Substitutions in an antibody Fv modelled against a Haemonchus galectin

The target was a galectin from Haemonchus, possibly a single domain of it: MFGGATSSSVEAFNVTTPNEVIVPDFNNGRRLRVVVVPLTTGDRFEINLRTHSETAMHFNPRFDEDTVVFNSTSGGDWQNEERVQMPFHRERVYTIEFVGQYGKIQTLINGVIFHDFNERLPSHEIRAIAMDGAVHIHSVIYV

The starting Fv had these heavy and light chains: VH: QVQLQESGPGLVEPSGTLSLTCAVSGGSISSDNLWTWVRQTPGTGLEWIGEIDYRGSTNYNPSLKSRVTISVDKSKNQFSLKLSSVIAADTAAYYCARANPGFDYRFYWGQGTLVTVSS VL: DIQMTQSPSSLSASVGDRVSITCRASQNIKIRLNWYQQKPGKAPKLLINAASILQSGVPSRVSGSGSGTDFTLTISSLQSEDFATYYCQQYNSLPYTFGQGTKVEIK

Predicted starting complex, target first:
């Protein structure tokens, strides 16, 4: 019965932070789904879609700035920020999805498009999702 | 690739001010990184001195806070360290570094420069 | 301040030996720990990030493990180029602090 999955799905629950979950092939129209609950304290949390050596997309809700910051690295250096108004309230459940498509990474929150981040690094080089900060990670699912 | 190069006087008289500059090339000081100073002595080993972000916000090691100033010059793509009222124990190799905030926190180190406090 | 205590302070080993260096934090730092290698006259070089993540270009004989307060750097088959001093560093809380170092000498 437990002869292993026949698909490339990834499923992790109650993920402690900081942590990293390995993600196979991101650019094939598949999606990363992260169910989160922002904590009552702490200023920020982050979800990073990572290549081997860089952050392809940094997703950084900042309660202390009432903003979500998107960014990437090049040679380890942070690049231009893209800022979007904070959608999160503390202690509420949110489903965040990251979808690679057509030269961009689309972020959805509870099924509604939140932001399109134009690729700066090839999405197909994304191999991991790193998570840290003032957040409870209920689940990470790669579908 | 980002490169970091320290410069400044290698010899400072006691009670004087140690002053170093770190030149950043291959990247921008205005990026959302933490521009950092660390020193190394045989007696205290590696010691984090402090950091500054692109907005000019600083954090300093409490052990040095009363004597240390870190600043950024965006026009020159540089950041600097001043340590006042130096004593012999401040003799060390001084490194500038770029630190990535968050999960990937780590130092990308400069070359290091020896500063001797001696009369 | 979080105190970082390394053991041993120094060790001597032969090529091919397995060596382990421990680092103990005075309080829980989760996995927010780096390991650096430093050779004489050079800046420290990052080997391991977040307790266990091997950096690009670091040989697979080097590994890191642990969480909470107790961490270990292991070199499974020591080579002559591994002669160096090794430091742990916590980044959980300001001020960030380093262990005192472990000098590995090759016999």
């Amino acid at each position: 019965m437990f002869g292993g999955a026949t698909s490339s799905s990834v499923e992790a629950f109650n993920v402690t932070t900081p942590n990293e979950v390995i993600v196979p092939d991101f650019n094939n129209g598949r999606r990363l789904r992260v169910v989160v609950v922002p904590l009552t304290t702490g200023d920020r949390f982050e979800i990073n879609l990572r290549t081997h050596s860089e952050t392809a997309m940094h997703f950084n809700p900042r309660f202390d700035e009432d903003t979500v910051v998107f960014n990437s690295t090049s040679g380890g250096d942070w690049q231009n920020e893209e800022r979007v108004q904070m959608p999160f309230h503390r202690e509420r459940v949110y489903t965040i999805e990251f979808v690679g498509q057509y030269g961009k990474i689309q972020t959805l929150i509870n099924g509604v498009i939140f932001h399109d981040f134009n690729e700066r690094l090839p999405s197909h080089e994304i191999r991991a999702i790193a998570m840290d900060g003032a957040v409870h990670i209920h689940s990470v699912i790669y579908v | 690739q980002v490169q970091l190069q320290e410069s400044g006087p290698g010899l400072v008289e006691p009670s004087g001010t140690l002053s170093l500059t770190c030149a950043v090339s291959g990247g921008s000081i205005s990026s959302d990184n933490l521009w950092t100073w660390v020193r190394q002595t045989p007696g205290t080993g590696l010691e984090w001195i402090g950091e500054i972000d692109y907005r000019g916000s600083t954090n300093y090691n409490p052990s040095l806070k009363s004597r240390v100033t870190i600043s950024v010059d965006k026009s020159k793509n540089q950041f600097s360290l001043k340590l006042s009222s130096v004593i012999a124990a401040d003799t060390a190799a001084y490194y500038c570094a770029r630190a990535n905030p968050g999960f990937d926190y780590r130092f990308y180190w400069g070359q290091g420069t020896l500063v001797t406090v001696s009369s | 301040d979080i105190q970082m205590t390394q053991s041993p302070s120094s060790l001597s080993a032969s090529v091919g030996d397995r060596v382990s260096i421990t680092c103990r934090a005075s309080q829980n730092i989760k996995i927010r720990l780096n390991w650096y290698q430093q050779k004489p006259g050079k800046a420290p070089k990052l080997l391991i990030n977040a307790a266990s993540i091997l950096q690009s270009g670091v040989p697979s004989r080097v590994s890191g493990s642990g969480s909470g307060t107790d961490f270990t750097l292991t070199i499974s088959s020591l080579q002559s180029e591994d002669f160096a001093t090794y430091y742990c560093q916590q980044y959980n809380s300001l001020p960030y602090t380093f262990g005192q170092g472990t000098k590995v000498e090759i016999k």

The site spanned target strand residues including E46, R62, R83 and D132, and loop residues including P18, E65 and the stretch from G76 to E81. At the start, heavy CDR-H1 lay against target D77 and W78, while salt bridges joined heavy R55 to target E65, heavy R98 to target D77 and light R32 to target D132. Numbering is sequential along each chain. All structures and outcomes here were computed, and none was checked by experiment.

The first round combined heavy D32G and N100S, and predicted affinity rose sharply. Heavy D32 had formed a salt bridge with target R62 and touched W78, but it also sat near the like charge of E81. In a shifted pose, heavy G32 made a backbone-to-backbone hydrogen bond with target Q79. Heavy position 100 exchanged a glancing contact with target G76 for one with W78. Elsewhere, heavy N33 gained a hydrogen bond to the W78 backbone and heavy Y54 settled against target E81, while heavy D104 lost its salt bridge to target R50. Glycine may have let the two backbones approach, though neither substitution could be credited alone. This design became the parent.

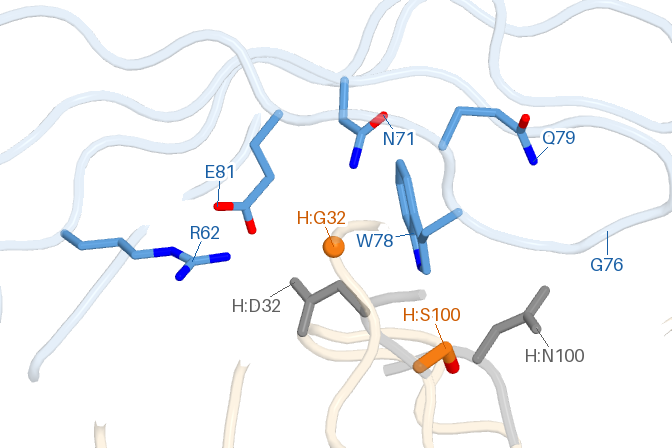
Heavy D32G and N100S near target R62, W78, Q79 and E81, with old side chains in gray, new ones in orange and target residues in blue. Each close-up shows one of several predicted models, with close polar atoms joined by dashes; the description keeps to bonds found in a majority of the models.

Heavy S31A and R55G came next, and together they scored far below the parent. Heavy S31 had rested on target Q79, while heavy R55 had paired with target E65 and lain against R83. The variant could not be placed reliably. Losing the salt bridge was a plausible cause, but this round could not separate the two substitutions.

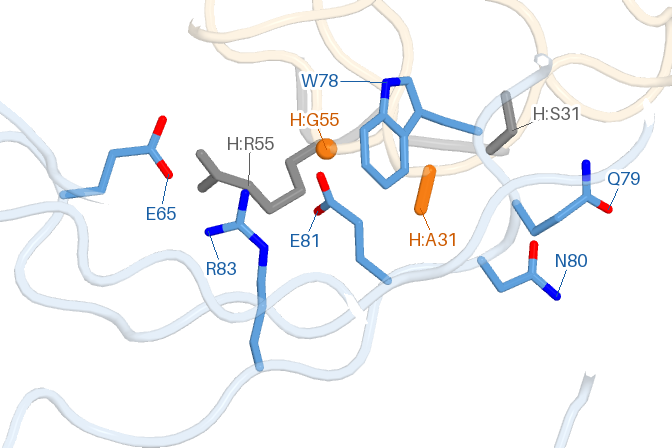
Heavy S31A and R55G laid onto the parent's pose, near target E65, Q79 and R83.

With heavy Y54D, the modelled interaction got much weaker. The tyrosine in CDR-H2 had lain against target E81, and the aspartate variant had no dependable binding mode. Replacing a broad ring with a short acid probably both removed contact surface and repelled the glutamate.

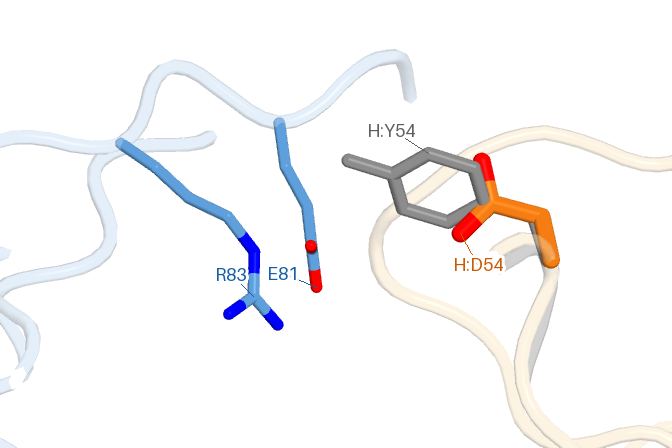
Heavy Y54D laid onto the parent's pose, beside target E81 and R83.

Heavy G102I, in CDR-H3, brought a large predicted loss. The glycine had only grazed target E46, and with isoleucine the placement of the Fv became uncertain. A branched side chain may have been too bulky here, or the loop may have needed glycine's backbone freedom.

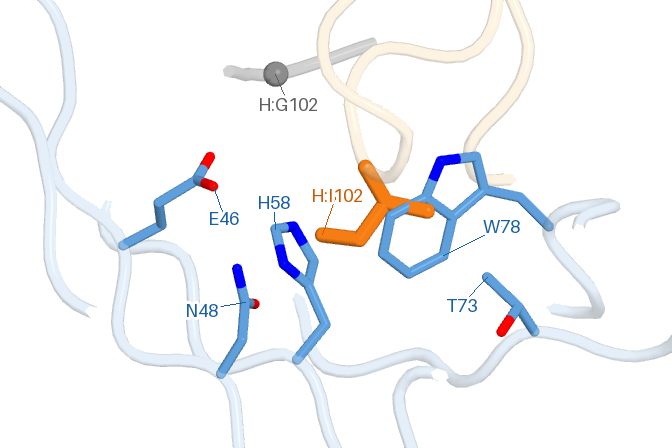
Heavy G102I laid onto the parent's pose, near target E46, H58 and W78.

Predicted affinity was higher with heavy S31A alone. Alanine kept the serine's contact with target Q79, and nearby heavy N33 gained packing against target W78. The hydroxyl had made no hydrogen bond to the target in the parent, so a small nonpolar group may have suited this contact better. The substitution was carried forward, and its result pointed to R55G as the liability in the second round.

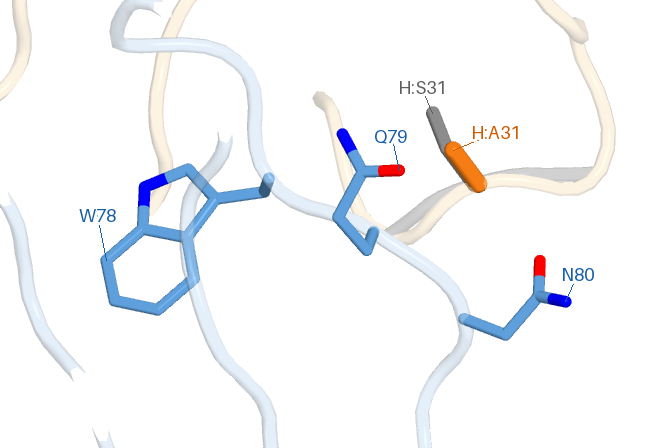
Heavy S31A beside target W78, Q79 and N80.

Heavy S30R made predicted affinity fall steeply. Where serine had brushed target N80, arginine formed a salt bridge with target D77. The pose moved, however, and both the heavy A31 contact and the heavy G32 backbone hydrogen bond with target Q79 disappeared. The new charge pair apparently did not make up for the close fit along this loop.

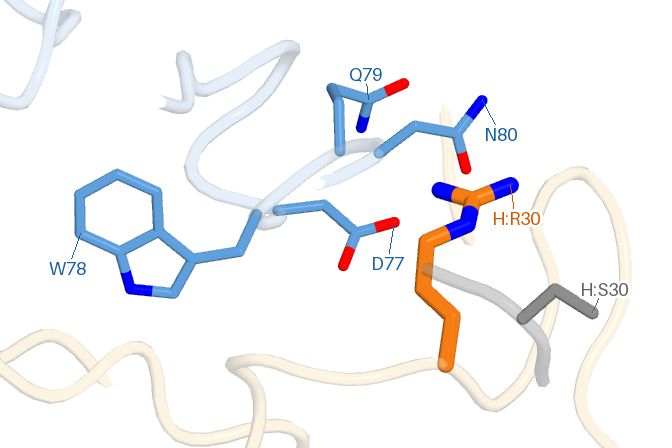
Heavy S30R near target D77, Q79 and N80.

The heavy D53G variant scored far below the parent. The aspartate had sat near the like charge of target E65, and glycine made no lasting contact with the target. That repulsion was gone, but in the altered pose heavy Y54 left target E81 and heavy R55 lost its salt bridge to E65. A new contact between light K30 and target P18 did not compensate. Heavy D53 may have held CDR-H2 in the shape its neighbours needed.

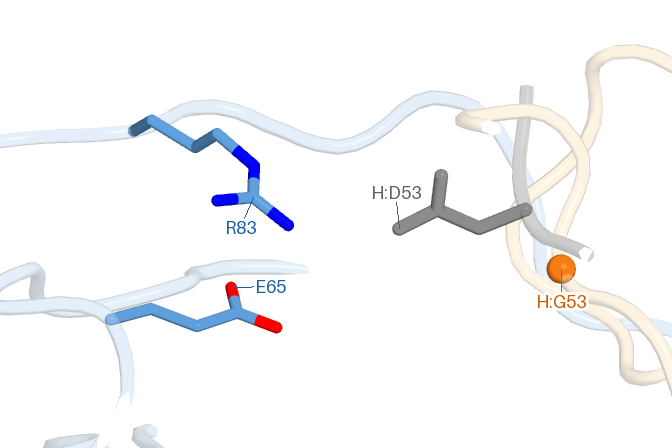
Heavy D53G near target E65 and R83.

For heavy R55S, predicted affinity was much lower. Arginine had reached target E65 and lain along R83 despite their shared positive charge. Serine, short and neutral, could presumably replace neither contact, and no convincing complex emerged.

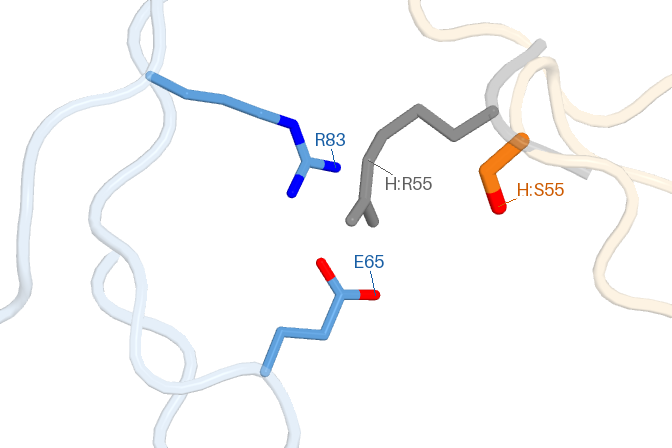
Heavy R55S near target E65 and R83.

Heavy L34K weakened the modelled interaction. Neither leucine nor lysine made a consistent contact with the target. Heavy P101 gained a backbone hydrogen bond to target W78 and heavy F103 gained a contact with target A130, so the contacts did not explain the loss.

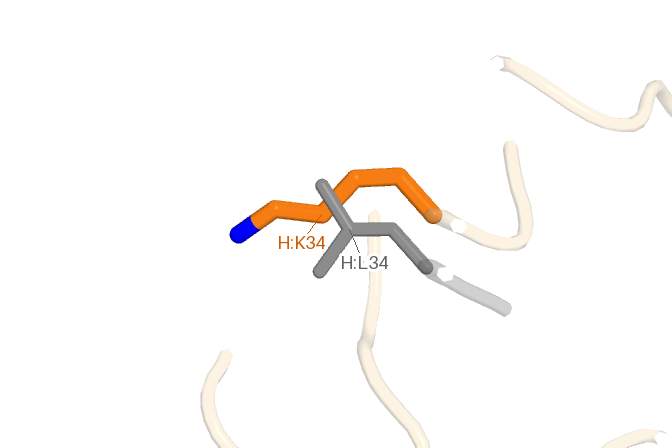
Heavy L34K, with no target residue close enough to be drawn.

Heavy Y54E gave a large predicted loss. In this parent the tyrosine both lay against target E81 and hydrogen-bonded to it, and the glutamate variant found no well-defined pose. Acids of two lengths had now fared alike, consistent with repulsion from E81, loss of the ring, or both.

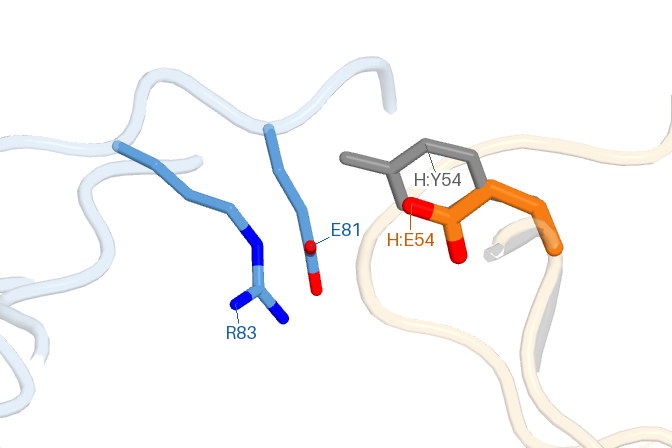
Heavy Y54E laid onto the parent's pose, beside target E81 and R83.

Predicted affinity fell with heavy R98L. The arginine, at the base of CDR-H3, had lain against target D77 and formed a salt bridge with it, whereas leucine made only a marginal contact. The Fv could still be placed, but the acidic D77 seemed to prefer a long, positive partner at this position.

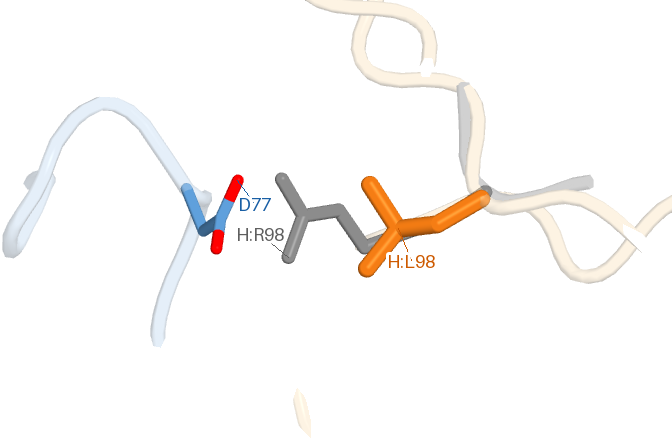
Heavy R98L beside target D77.

With heavy Y105G, the modelled interaction got stronger. Neither residue had a stable contact with the target, but heavy F103 gained packing against target R44. The effect was probably indirect, with removal of the ring letting CDR-H3 settle differently. This variant became the parent.

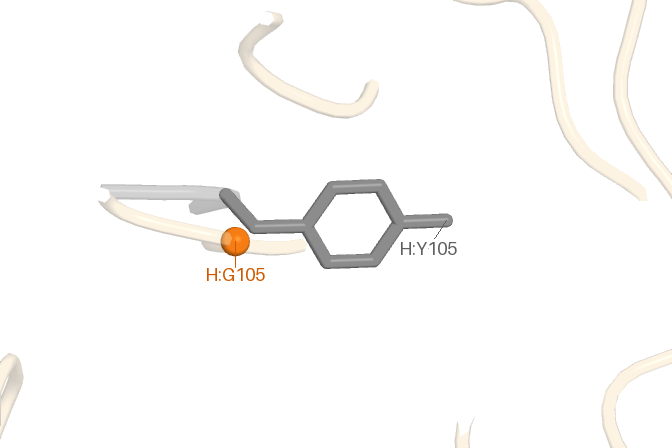
Heavy Y105G, with no target residue near enough to be drawn.

Heavy G32V lowered predicted affinity sharply. Glycine had supplied the backbone hydrogen bond with target Q79, and the valine variant could not be docked with any certainty. The starting design had accommodated aspartate here in a different pose, so the backbone pairing adopted since then may have left little room for a side chain.

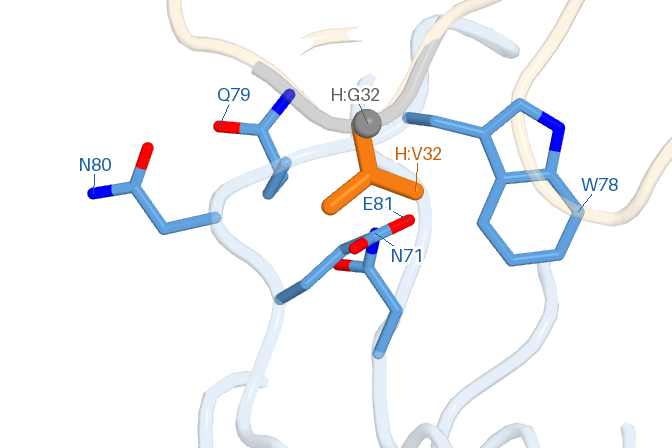
Heavy G32V laid onto the parent's pose, near target W78, Q79 and E81.

On its own, heavy R55G scored far below the parent. Without the arginine that had bridged to target E65 and rested on R83, no reliable pose was found. This matched the serine result and supported the inference that R55G had accounted for the loss in the second round.

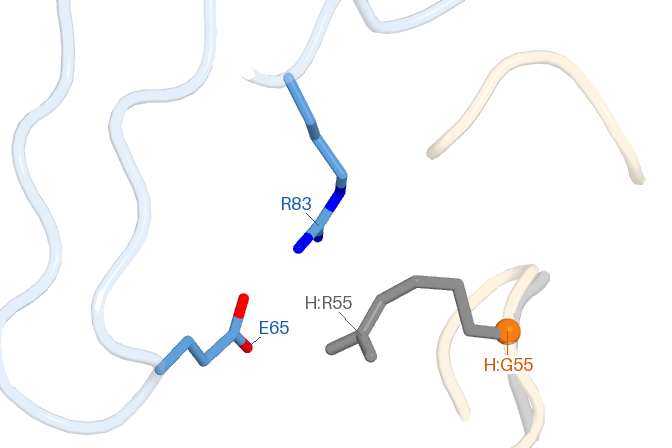
Heavy R55G laid onto the parent's pose, near target E65 and R83.

Heavy A31S and S100N restored two starting residues, and predicted affinity was far lower. Heavy A31 had touched target Q79 and heavy S100 had skimmed W78, while the variant's position on the target was unresolved. An earlier parent had held its pose with S31, which cast some suspicion on asparagine at 100 alongside G32, but that substitution was not isolated.

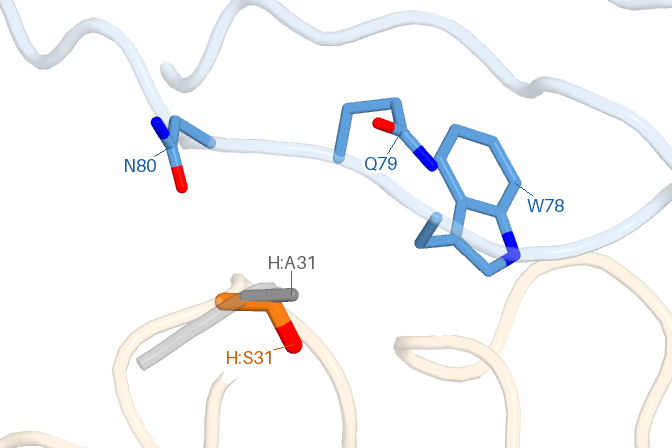
Heavy A31S laid onto the parent's pose, beside target W78, Q79 and N80.

Pairing heavy G32S with P101M produced a large predicted loss. Heavy G32 had bonded to the backbone of target Q79 and heavy P101 had rested on W78, and the variant yielded no trustworthy complex. Serine might have crowded the backbone pairing, or methionine might have loosened a loop that proline had stiffened. Their effects could not be told apart.

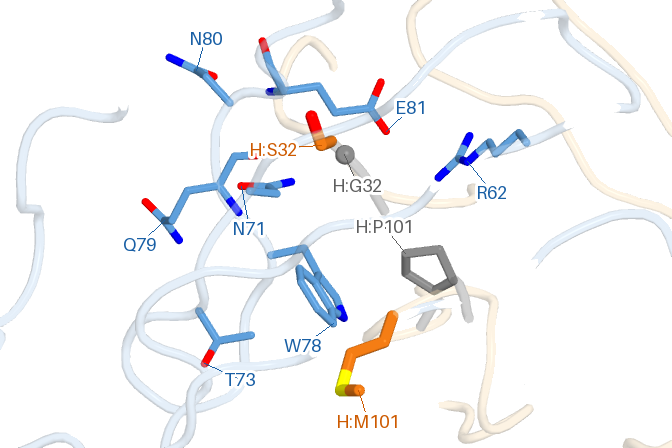
Heavy G32S and P101M laid onto the parent's pose, near target W78, Q79 and E81.

The best design overall carried heavy S31A, D32G, N100S and Y105G, with the light chain unchanged. Its predicted affinity was far higher than that of the start, and its interface was modelled with confidence.

Its sequences were: VH: QVQLQESGPGLVEPSGTLSLTCAVSGGSISAGNLWTWVRQTPGTGLEWIGEIDYRGSTNYNPSLKSRVTISVDKSKNQFSLKLSSVIAADTAAYYCARASPGFDGRFYWGQGTLVTVSS VL: DIQMTQSPSSLSASVGDRVSITCRASQNIKIRLNWYQQKPGKAPKLLINAASILQSGVPSRVSGSGSGTDFTLTISSLQSEDFATYYCQQYNSLPYTFGQGTKVEIK

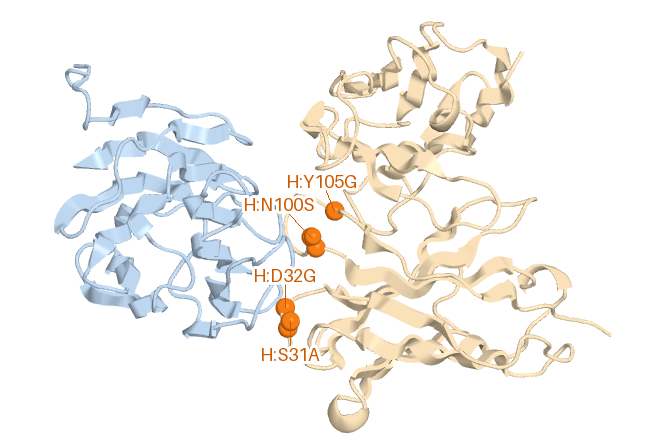
The final complex, with the target in pale blue, the binder in pale orange and side chains that differ from the start as orange spheres.

Against this galectin, the predictions favored a close fit along the target loop from D77 to E81. That meant a small nonpolar residue at heavy 31 and glycine at heavy 32, both against target Q79, and arginine at heavy 98 for target D77. In CDR-H2 they favored tyrosine at heavy 54 against target E81 and arginine at heavy 55 for target E65, with heavy D53 retained despite its nearby like charge. In CDR-H3 they favored glycine at heavy 102 and 105, with serine at 100 supported only in combination.

Other contacts in the best model were never tested singly. Heavy N33 hydrogen-bonded to target D77 and W78, heavy P101 lay on W78, and heavy F103 sat against target R44, F45, E46, D132 and G133. Light I31 touched target P18, and light R32 paired with target D132. The predictions disfavored acids at heavy 54, short neutral residues at heavy 55, branched side chains at heavy 32 and 102, lysine at heavy 34, and an arginine at heavy 30 that gained a salt bridge while the fit against target Q79 was lost.